# Fitting a helical minibinder to a viral capsid protein

How can two helices cover a surface where nonpolar side chains lie among hydroxyls, amides and carboxylates? Burying nonpolar atoms is favorable, but a polar group stripped of water needs a new partner. This is the problem posed to a 66-residue minibinder by a patch of strands and loops on the capsid protein of Kennedya yellow mosaic virus.

Target sequence: MATNHVLASQLPVNTKSSEIPLQSGTPPPTIIYPFQIEMASLGTADASDSISIASNSLLASVTTLYRHAKLTSLKATIHPTGQAPAFPTTVALAWVPYNSTATSAQILSVYGGQMFCIGGSINSLSPIDVPCNLTNVNPIIKDSVTYSDTPKLLLYSIAQETAPTLATCSVTITGTLTLHSPLLQATA

Starting binder: NLSPEQKKQWLQRMRKAARQFYKEQRQEAERAKGGSESARERQERFNQAFQQLAQREYQEFLREIS

Backbone model:
Amino acid sequence: MATNHVLASQLPVNTKSSEIPLQSGTPPPTIIYPFQIEMASLGTADASDSISIASNSLLASVTTLYRHAKLTSLKATIHPTGQAPAFPTTVALAWVPYNSTATSAQILSVYGGQMFCIGGSINSLSPIDVPCNLTNVNPIIKDSVTYSDTPKLLLYSIAQETAPTLATCSVTITGTLTLHSPLLQATA
Amino acid sequence: NLSPEQKKQWLQRMRKAARQFYKEQRQEAERAKGGSESARERQERFNQAFQQLAQREYQEFLREIS
């Protein structure tokens, strides 16, 4: 007896219902959800911060509507402002796994941690991308249950001693989620 | 792991190094006016130099507190 016959006979029993039958063998619909998070405005004072992707309220809200959610791209971008040429800002970023014990102060000990000079006479206007290598972290946000083990961005910045009152740069996090298996009832 | 005091010392050290780097790069840019290097090539070179400075300062800092 061929084992393929057994697998075919295990298709969902919804075809026995008198209601709307499900199409067997069709993959579930998949939504690609692009997102952007504003993490920080920098340059008016020294700053440090850490943000986990799972803790973001917008992403948490979107993932309640689906059984499965996975990051398919993720990056941080530093955006200089018009204040950057006169008030250079040092910015350090690193992507780490959630369980990393590294703090923002240890960014230069982290694989892939980088430190940039934003602004001054030479580096005033080009955005800088710091992508997350999703092969090195857990990209899964939800697989029936929500995972807290998601990528984390560490940041610190060093402002000028005589800092401006307006930000010299900002940091955004952008990425894409792949969502599928929509829930018939919202969780509550 | 760095204590809060060590983190403050690191940030102060890096601020001083960054200020000196900005001064030196501004002076170099004045001497190099009229060169053939594109704005993108110059930015890449300065970013690489700043990364190297930051790593050197951090390793020296770690040695001093160990």
């Amino acid at each position: 007896m061929a084992t393929n016959h057994v697998l075919a006979s295990q298709l969902p029993v919804n075809t026995k219902s008198s209601e709307i039958p499900l199409q067997s063998g069709t993959p579930p619909p998949t939504i690609i959800y692009p997102f952007q998070i504003e993490m920080a405005s920098l340059g008016t004072a020294d700053a440090s911060d850490s943000i986990s992707i799972a803790s973001n309220s917008l992403l948490a809200s979107v993932t309640t509507l689906y059984r499965h959610a996975k990051l398919t791209s993720l990056k941080a971008t530093i955006h200089p402002t018009g204040q950057a040429p006169a008030f250079p800002t040092t910015v350090a970023l690193a992507w780490v796994p959630y369980n990393s014990t590294a703090t923002s102060a240890q960014i230069l000990s982290v694989y892939g941690g980088q430190m940039f000079c934003i602004g001054g006479s030479i580096n005033s206007l080009s955005p800088i991308d710091v992508p997350c290598n999703l092969t090195n972290v857990n990209p899964i946000i939800k697989d029936s249950v929500t995972y807290s083990d998601t990528p984390k961005l560490l940041l610190y910045s060093i402002a000028q001693e005589t800092a401006p009152t307006l930000a010299t740069c900002s940091v955004t996090i952008t990425g894409t989620l792949t969502l599928h298996s929509p829930l018939l009832q919202a969780t509550a | 792991n760095l204590s809060p005091e060590q983190k403050k010392q690191w940030l102060q050290r890096m601020r001083k190094a960054a200020r000196q780097f900005y001064k030196e790069q501004r002076q170099e840019a004045e001497r190099a006016k009229g060169g053939s290097e594109s704005a993108r090539e110059r930015q890449e070179r300065f970013n690489q130099a700043f990364q190297q400075l930051a790593q050197r300062e951090y390793q020296e800092f770690l040695r001093e507190i160990s």

All structures and binding changes here are computed from predicted interfaces, not measured. Each variant is made from, and compared with, the best design so far. Residues are the binder's unless marked as the target's.

## K7V, R42F, A54W

Problem: Lys7 hydrogen-bonds to target Ser48, Arg42 grazes target Ile122, and Ala54 rests on target Met115. Does the K7V, R42F, A54W variant outperform the starting design?

Solution: No, it is predicted to underperform badly, with no reliable binding arrangement. Tryptophan may be too large for alanine's place, though the mutations cannot be judged separately.

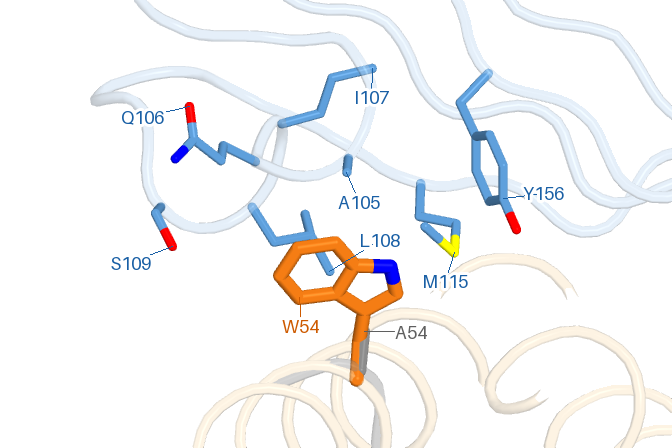
A54W near target Leu108 and Met115, binders superposed, with the old side chain gray, the new one orange and target residues blue. Dashes in these pictures mark polar contacts in a single prediction; some don't hold up in repeat predictions, and the text doesn't count them.

## L11I, R19N, F50W

Problem: Leu11 touches target Tyr156 and Ile158, Arg19 pairs with target Glu161, and Phe50 covers target Thr90 and Met115 through Cys117. Would L11I, R19N and F50W make binding worse or better?

Solution: Far worse, the model predicts, and it finds no convincing placement. Reshaping two packing side chains may spoil the fit.

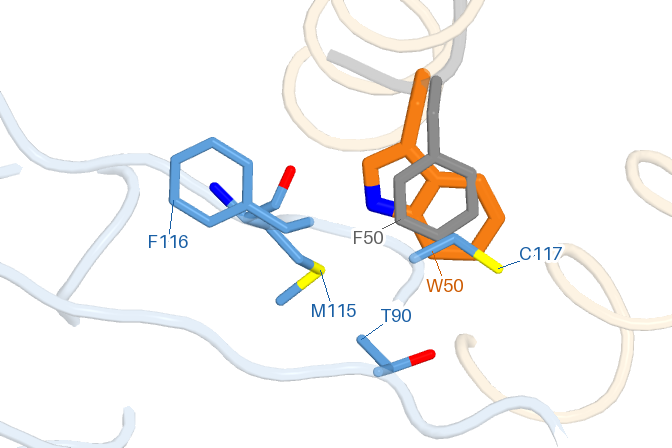
F50W beside target Thr90, Met115, Phe116 and Cys117.

## R15W, Y22W, A54I

Problem: Arg15 forms a salt bridge with target Asp46, Tyr22 touches target Pro88, and Ala54 meets target Met115. Do R15W, Y22W and A54I improve binding?

Solution: No, predicted binding falls. The binder sits elsewhere, with Trp15 at target Thr64, Trp22 at target Tyr66 and Ile54 at target Tyr33, suggesting that the original site no longer suits it.

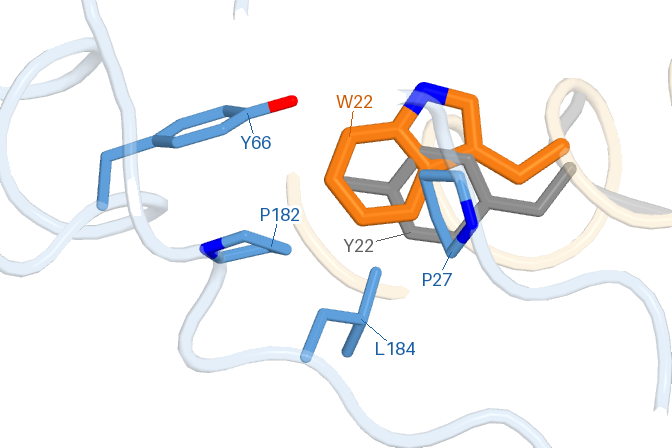
Y22W with target Pro27, Tyr66, Pro182 and Leu184, binders superposed.

## R15H, Y22N, Y58N

Problem: Arg15 and Tyr22 meet target Asp46 and Pro88, while Tyr58 lies against target Leu108 and Ser109. Is combining R15H, Y22N and Y58N helpful, harmful or neutral?

Solution: Very harmful in the prediction, which leaves the binder's position uncertain. Losing a salt bridge and two aromatic rings plausibly removes too much.

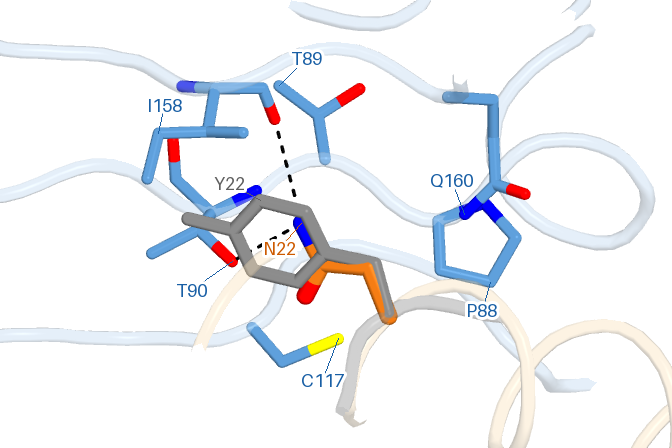
Y22N near target Pro88 and Thr90, binders superposed.

## L2I, Y22V, F46W, A54L

Problem: Leu2 brushes target Ala105, while Tyr22, Phe46 and Ala54 touch target Pro88, Ile122 and Met115, respectively. Do L2I, Y22V, F46W and A54L compromise recognition?

Solution: Yes, modelled recognition suffers severely, and no dependable complex emerges. Enlarging Ala54 is again a suspect, though never the only change.

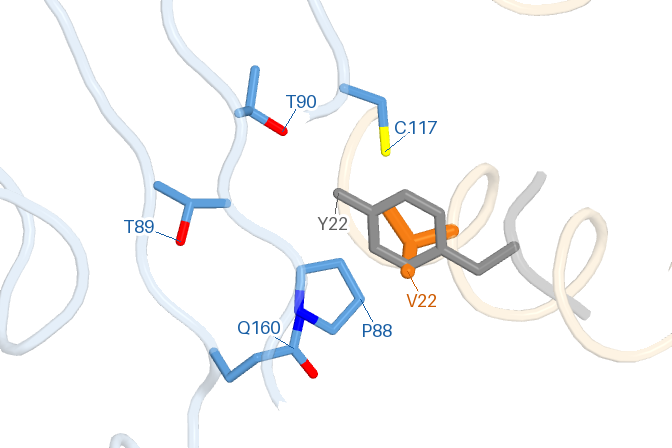
Y22V near target Pro88, Thr90 and Cys117.

## M14Y, Q51Y, Y58S

Problem: Met14 lies on target Met115 and Ile158, Gln51 on target Gln114, and Tyr58 on target Leu108 and Ser109. Does the M14Y, Q51Y, Y58S variant outperform the best design so far?

Solution: No, its computed binding is far poorer, with no trustworthy contacts to inspect. Tyr14 may crowd the interface while Ser58 leaves a gap.

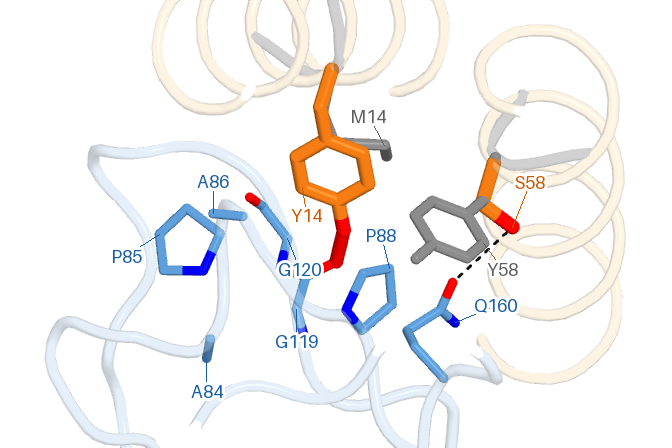
M14Y and Y58S with target Pro85, Pro88 and Gly119, binders superposed.

## F46V

Problem: Phe46 leans on target Ile122. Would F46V weaken or strengthen binding?

Solution: Neither, by prediction. Val46 still reaches target Ile122, so a smaller nonpolar group seems sufficient. The salt bridge from Arg19 to target Glu161 disappears, while Tyr22 and Arg26 gain contact with target Ser121. The mutation is not kept.

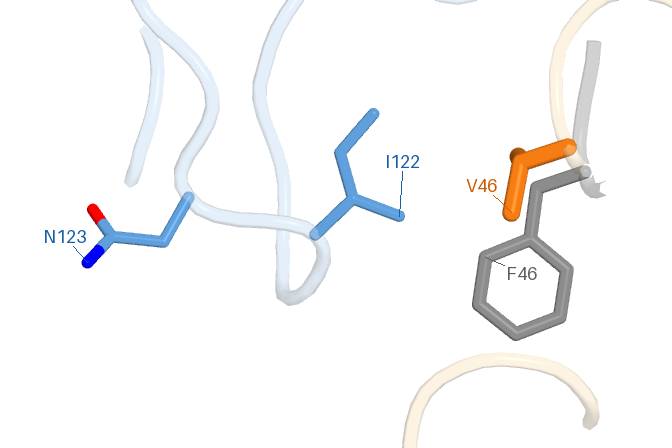
F46V beside target Ile122 and Asn123.

## Y22L, A54L, Y58L

Problem: Tyr22 contacts target Pro88, Ala54 target Met115, and Tyr58 target Leu108 and Ser109. Do Y22L, A54L and Y58L raise binding?

Solution: No, expected binding drops steeply, without a settled orientation. Leucine cannot reproduce tyrosine's flat ring or alanine's compactness, so shape probably matters beyond hydrophobicity.

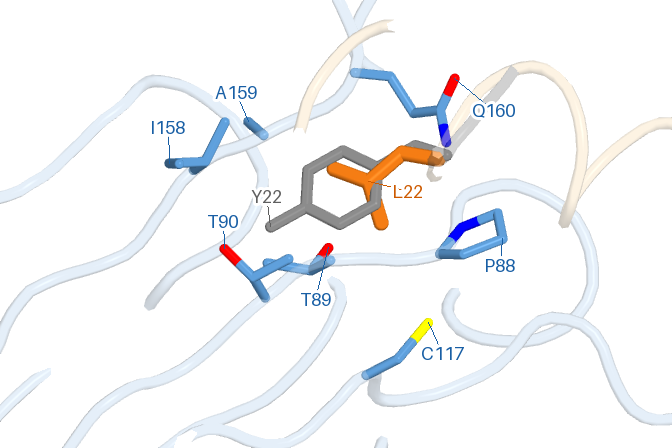
Y22L near target Pro88, Thr90 and Ile158, binders superposed.

## K7E, Q43S, Y58W

Problem: Lys7 contacts target Ser48 and Ala105, Gln43 skims target Asn123, and Tyr58 hydrogen-bonds to target Ser109 beside target Leu108. Do K7E, Q43S and Y58W help, hurt or change nothing?

Solution: They help greatly in the model, and all are carried forward. Glu7 retains only the contact with target Ala105, and Ser43 hydrogen-bonds to target Asn123. Trp58 keeps the bond to target Ser109 while spanning target Gln106 and Leu108. The broader ring may contribute, but its share is not isolated.

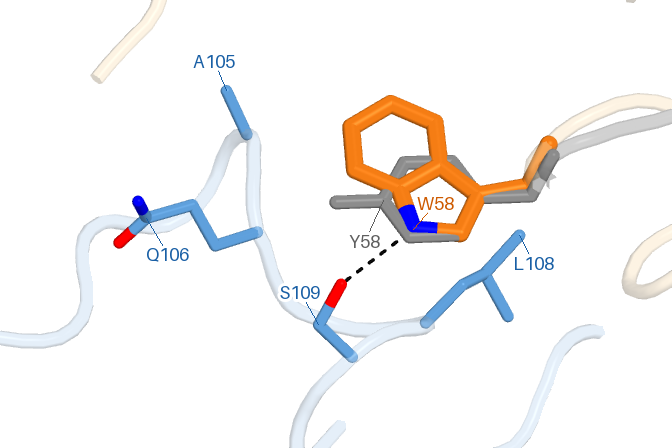
Y58W beside target Gln106, Leu108 and Ser109.

## Q55M

Problem: Gln55 hydrogen-bonds to the backbone of target Leu108. Does Q55M compromise recognition?

Solution: No, predicted recognition is about unchanged. Met55 rests against target Leu108, and Ser43 loses its bond to target Asn123. Nonpolar contact may offset the lost polar ones. Gln55 stays.

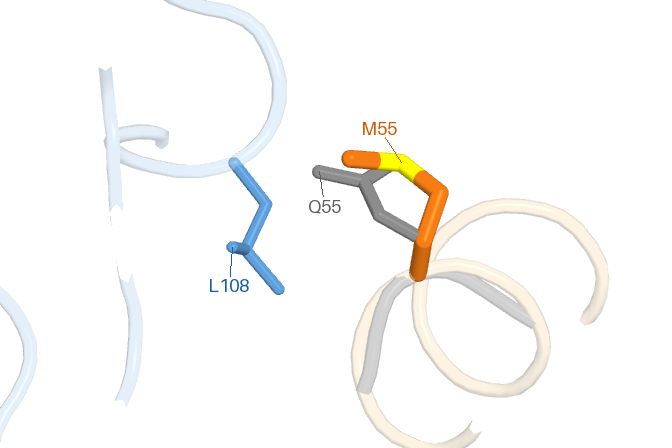
Q55M beside target Leu108.

## N1Q, M14W, Q55I

Problem: Asn1 hydrogen-bonds to target Gln106, Met14 covers target Met115 and Ile158, and Gln55 bonds to target Leu108. Does the N1Q, M14W, Q55I variant outperform the best design so far?

Solution: No, it is predicted to fall far short. Trp14 adds a hydrogen bond to target Thr90, but Gln1 and Ile55 make only glancing contact, and Trp10 loses target Leu108 and Tyr156. Bulk at position 14 may pry Trp10, one helical turn away, off the surface.

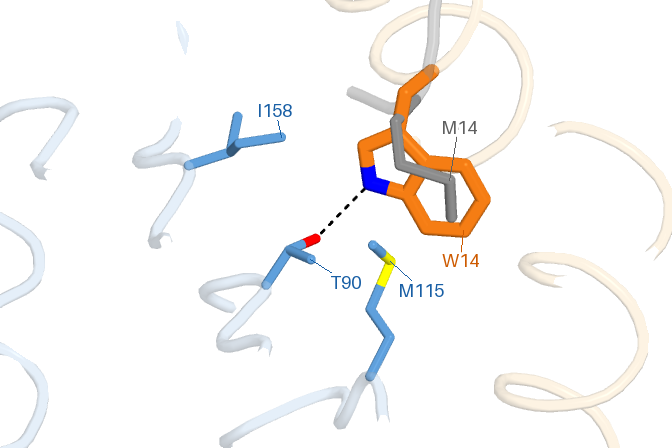
M14W among target Thr90, Met115 and Ile158.

## L11F, Q27E, K33A, Q55R

Problem: Leu11 touches target Tyr156 and Ile158, Gln55 bonds to target Leu108, and Gln27 and Lys33 have no lasting target partners. Would L11F, Q27E, K33A and Q55R make binding worse or better?

Solution: Neither, as computed, so none is kept. Phe11 additionally reaches target Asp46, and Arg55 bonds to the backbone of target Gly113. These rearrangements seem to be a roughly even trade.

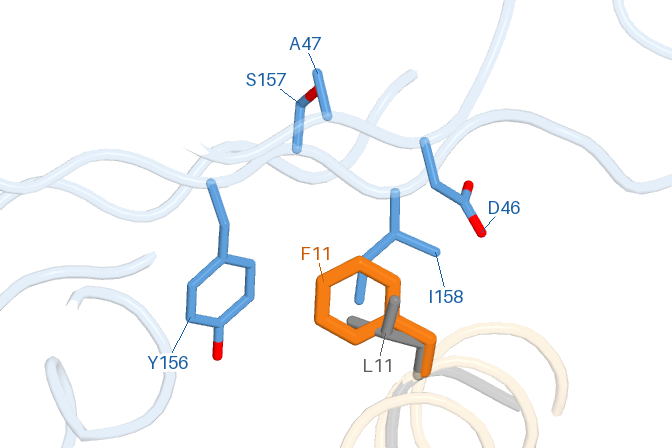
L11F beside target Asp46, Tyr156 and Ile158.

## A54G

Problem: The methyl group of Ala54 sits against target Met115. Does A54G improve binding?

Solution: Yes, predicted binding goes up, and Gly54 is kept. It only grazes target Leu108 and Met115, so new contacts do not explain the gain. Although glycine usually destabilizes helices, removing the methyl may let this one seat more comfortably. That fits the poor showing of every variant with a larger residue here.

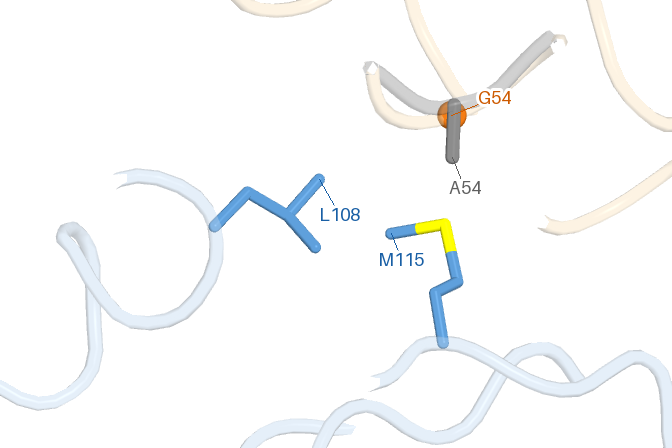
A54G beside target Leu108 and Met115.

## R15I, S43H, W58F

Problem: Arg15 pairs with target Asp46 and bonds to the backbone of target Ala159. Ser43 and Trp58 hydrogen-bond to target Asn123 and Ser109, respectively. Are R15I, S43H and W58F helpful, harmful or neutral?

Solution: Together they are predicted to hurt considerably. Ile15 touches target Asp46 and Ile158, His43 target Ile122, and Phe58 target Leu108 and Ser109. Each position gives up its polar bonding, which packing alone apparently cannot replace.

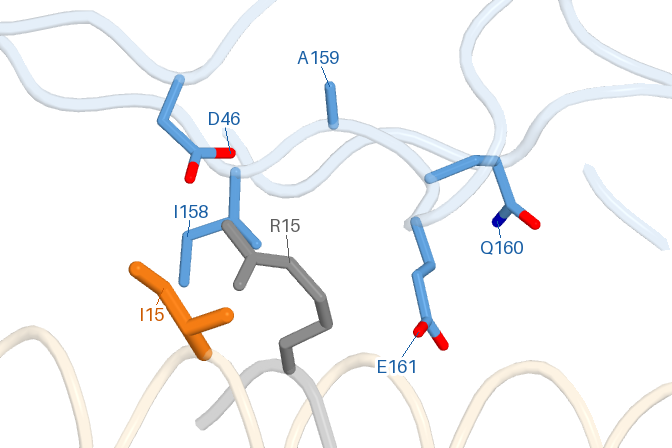
R15I near target Asp46, Ile158 and Ala159.

## N1S, L11F, Q20E, R26K

Problem: Asn1 brushes target Gln106, and Leu11 contacts target Asp46, Tyr156 and Ile158. Gln20 has no regular target partner, and Arg26 skims target Ser121 and Ile122. Do N1S, L11F, Q20E and R26K compromise recognition?

Solution: No, modelled recognition improves slightly, and all are retained. Phe11 keeps leucine's partners, Lys26 settles on target Ile122, and Leu2 gains target Ala105. Ser1 and Glu20 make little or no contact. Small packing gains may add up, but L11F also appeared in a neutral variant and cannot claim the credit.

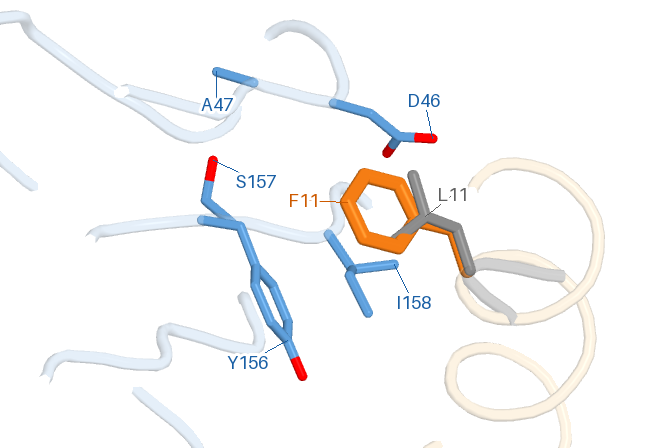
L11F with target Asp46, Ala47, Tyr156 and Ile158.

## W10Y, R15Y, A18Q, F50M

Problem: Trp10 bridges target Leu108 and Tyr156, Arg15 pairs with target Asp46, Ala18 grazes target Thr90, and Phe50 covers target Thr90 and Met115 through Cys117. Does the W10Y, R15Y, A18Q, F50M variant outperform the best design so far?

Solution: No, it underperforms heavily in the model and cannot be placed reliably. Disturbing several central contacts at once is the likely cause.

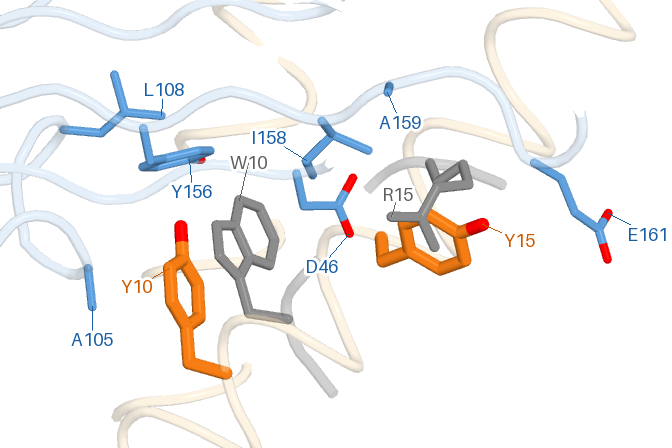
R15Y and W10Y near target Asp46, Leu108 and Tyr156.

## F50L

Problem: Phe50 lies across target Thr90, Met115, Phe116 and Cys117. Would F50L weaken or strengthen binding?

Solution: Neither, according to the prediction. Leu50 loses target Thr90 but holds the rest, while Asn47 gains target Phe116 and Ser43 bonds to target Asn123 and Ser124. An aromatic ring appears optional here, though Phe50 stays.

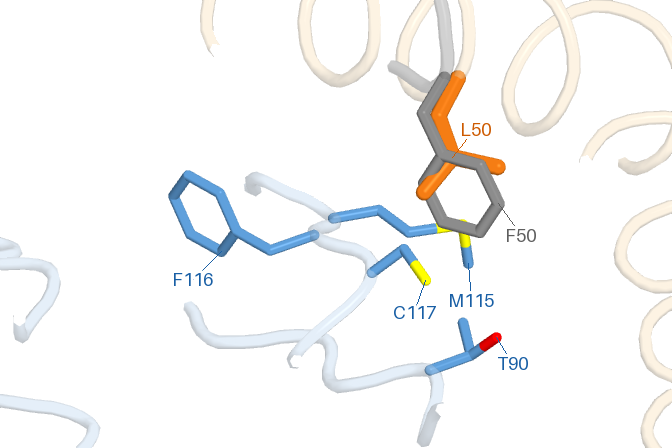
F50L against target Thr90, Met115, Phe116 and Cys117.

## R13W, Q51L, L53F, Q55R

Problem: Arg13 and Leu53 make no persistent target contact, while Gln51 and Gln55 bond to the backbones of target Met115 and Leu108. Do R13W, Q51L, L53F and Q55R raise binding?

Solution: No, expected binding stays about level, and none is adopted. The new rings do not engage the target, Leu51 lies on target Gln114 and Met115, and Arg55 hardly reaches the surface. New bonds from Ser43 to target Asn123 and Ser124 may balance the losses.

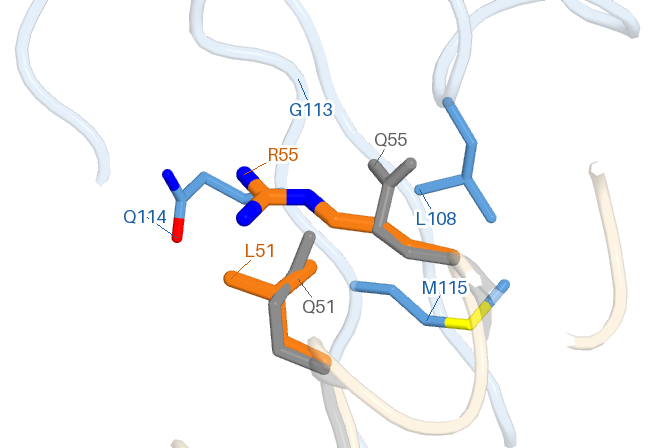
Q51L and Q55R near target Leu108, Gly113, Gln114 and Met115.

## S1Q, L2V, R15N, Q55Y

Problem: Ser1 skims target Thr103 and Gln106, Leu2 touches target Ala105, Arg15 pairs with target Asp46, and Gln55 bonds to target Leu108. Do S1Q, L2V, R15N and Q55Y help, hurt or change nothing?

Solution: They sharply hurt predicted binding. Gln1 and Val2 sit much as their predecessors did, and Tyr55 only brushes target Leu108. Asn15 keeps target Ile158 and Ala159 but cannot form the salt bridge, a plausible though unisolated cause.

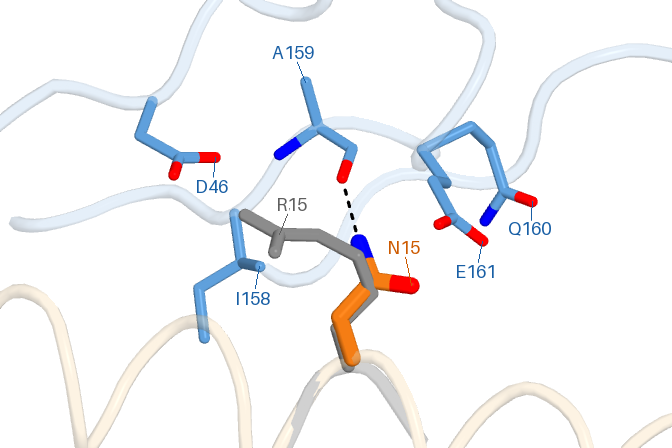
R15N near target Asp46, Ile158, Ala159 and Glu161.

## What this target wants from a binder

The best design overall carries N1S, K7E, L11F, Q20E, R26K, Q43S, A54G and Y58W. It has a confidently modelled interface and is predicted to bind far better than the start.

Final binder: SLSPEQEKQWFQRMRKAAREFYKEQKQEAERAKGGSESARERSERFNQAFQQLGQREWQEFLREIS

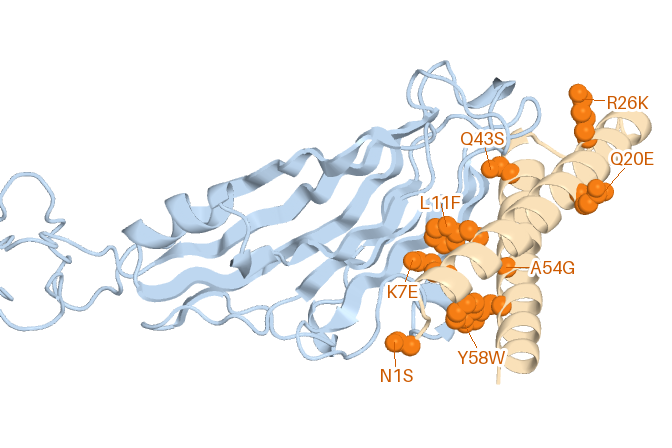
The final complex, with the target pale blue, the binder pale orange and side chains that differ from the start as orange spheres.

On the first helix, the predictions favor Trp10 between target Leu108 and Tyr156, leucine or phenylalanine at position 11, and flexible Met14 over target Met115 and Ile158. They also favor a long, positive Arg15 reaching target Asp46. Tyr22 finishes by hydrogen-bonding to target Ser121.

On the second helix, they favor nonpolar side chains at positions 46 and 50, where valine and leucine, respectively, each do about as well as phenylalanine. Glycine at position 54, facing target Met115, is the only gain traced to a single mutation. Tryptophan at position 58 offers both a broad ring and a hydrogen bond. Gln51 and Gln55 bond to the target backbone but tolerate some substitutions.

The predictions argue against bulk at position 54, large rings at 14, smaller residues at 58, and replacing Arg15 or Tyr22. Each of these cautions is an inference from variants carrying several mutations.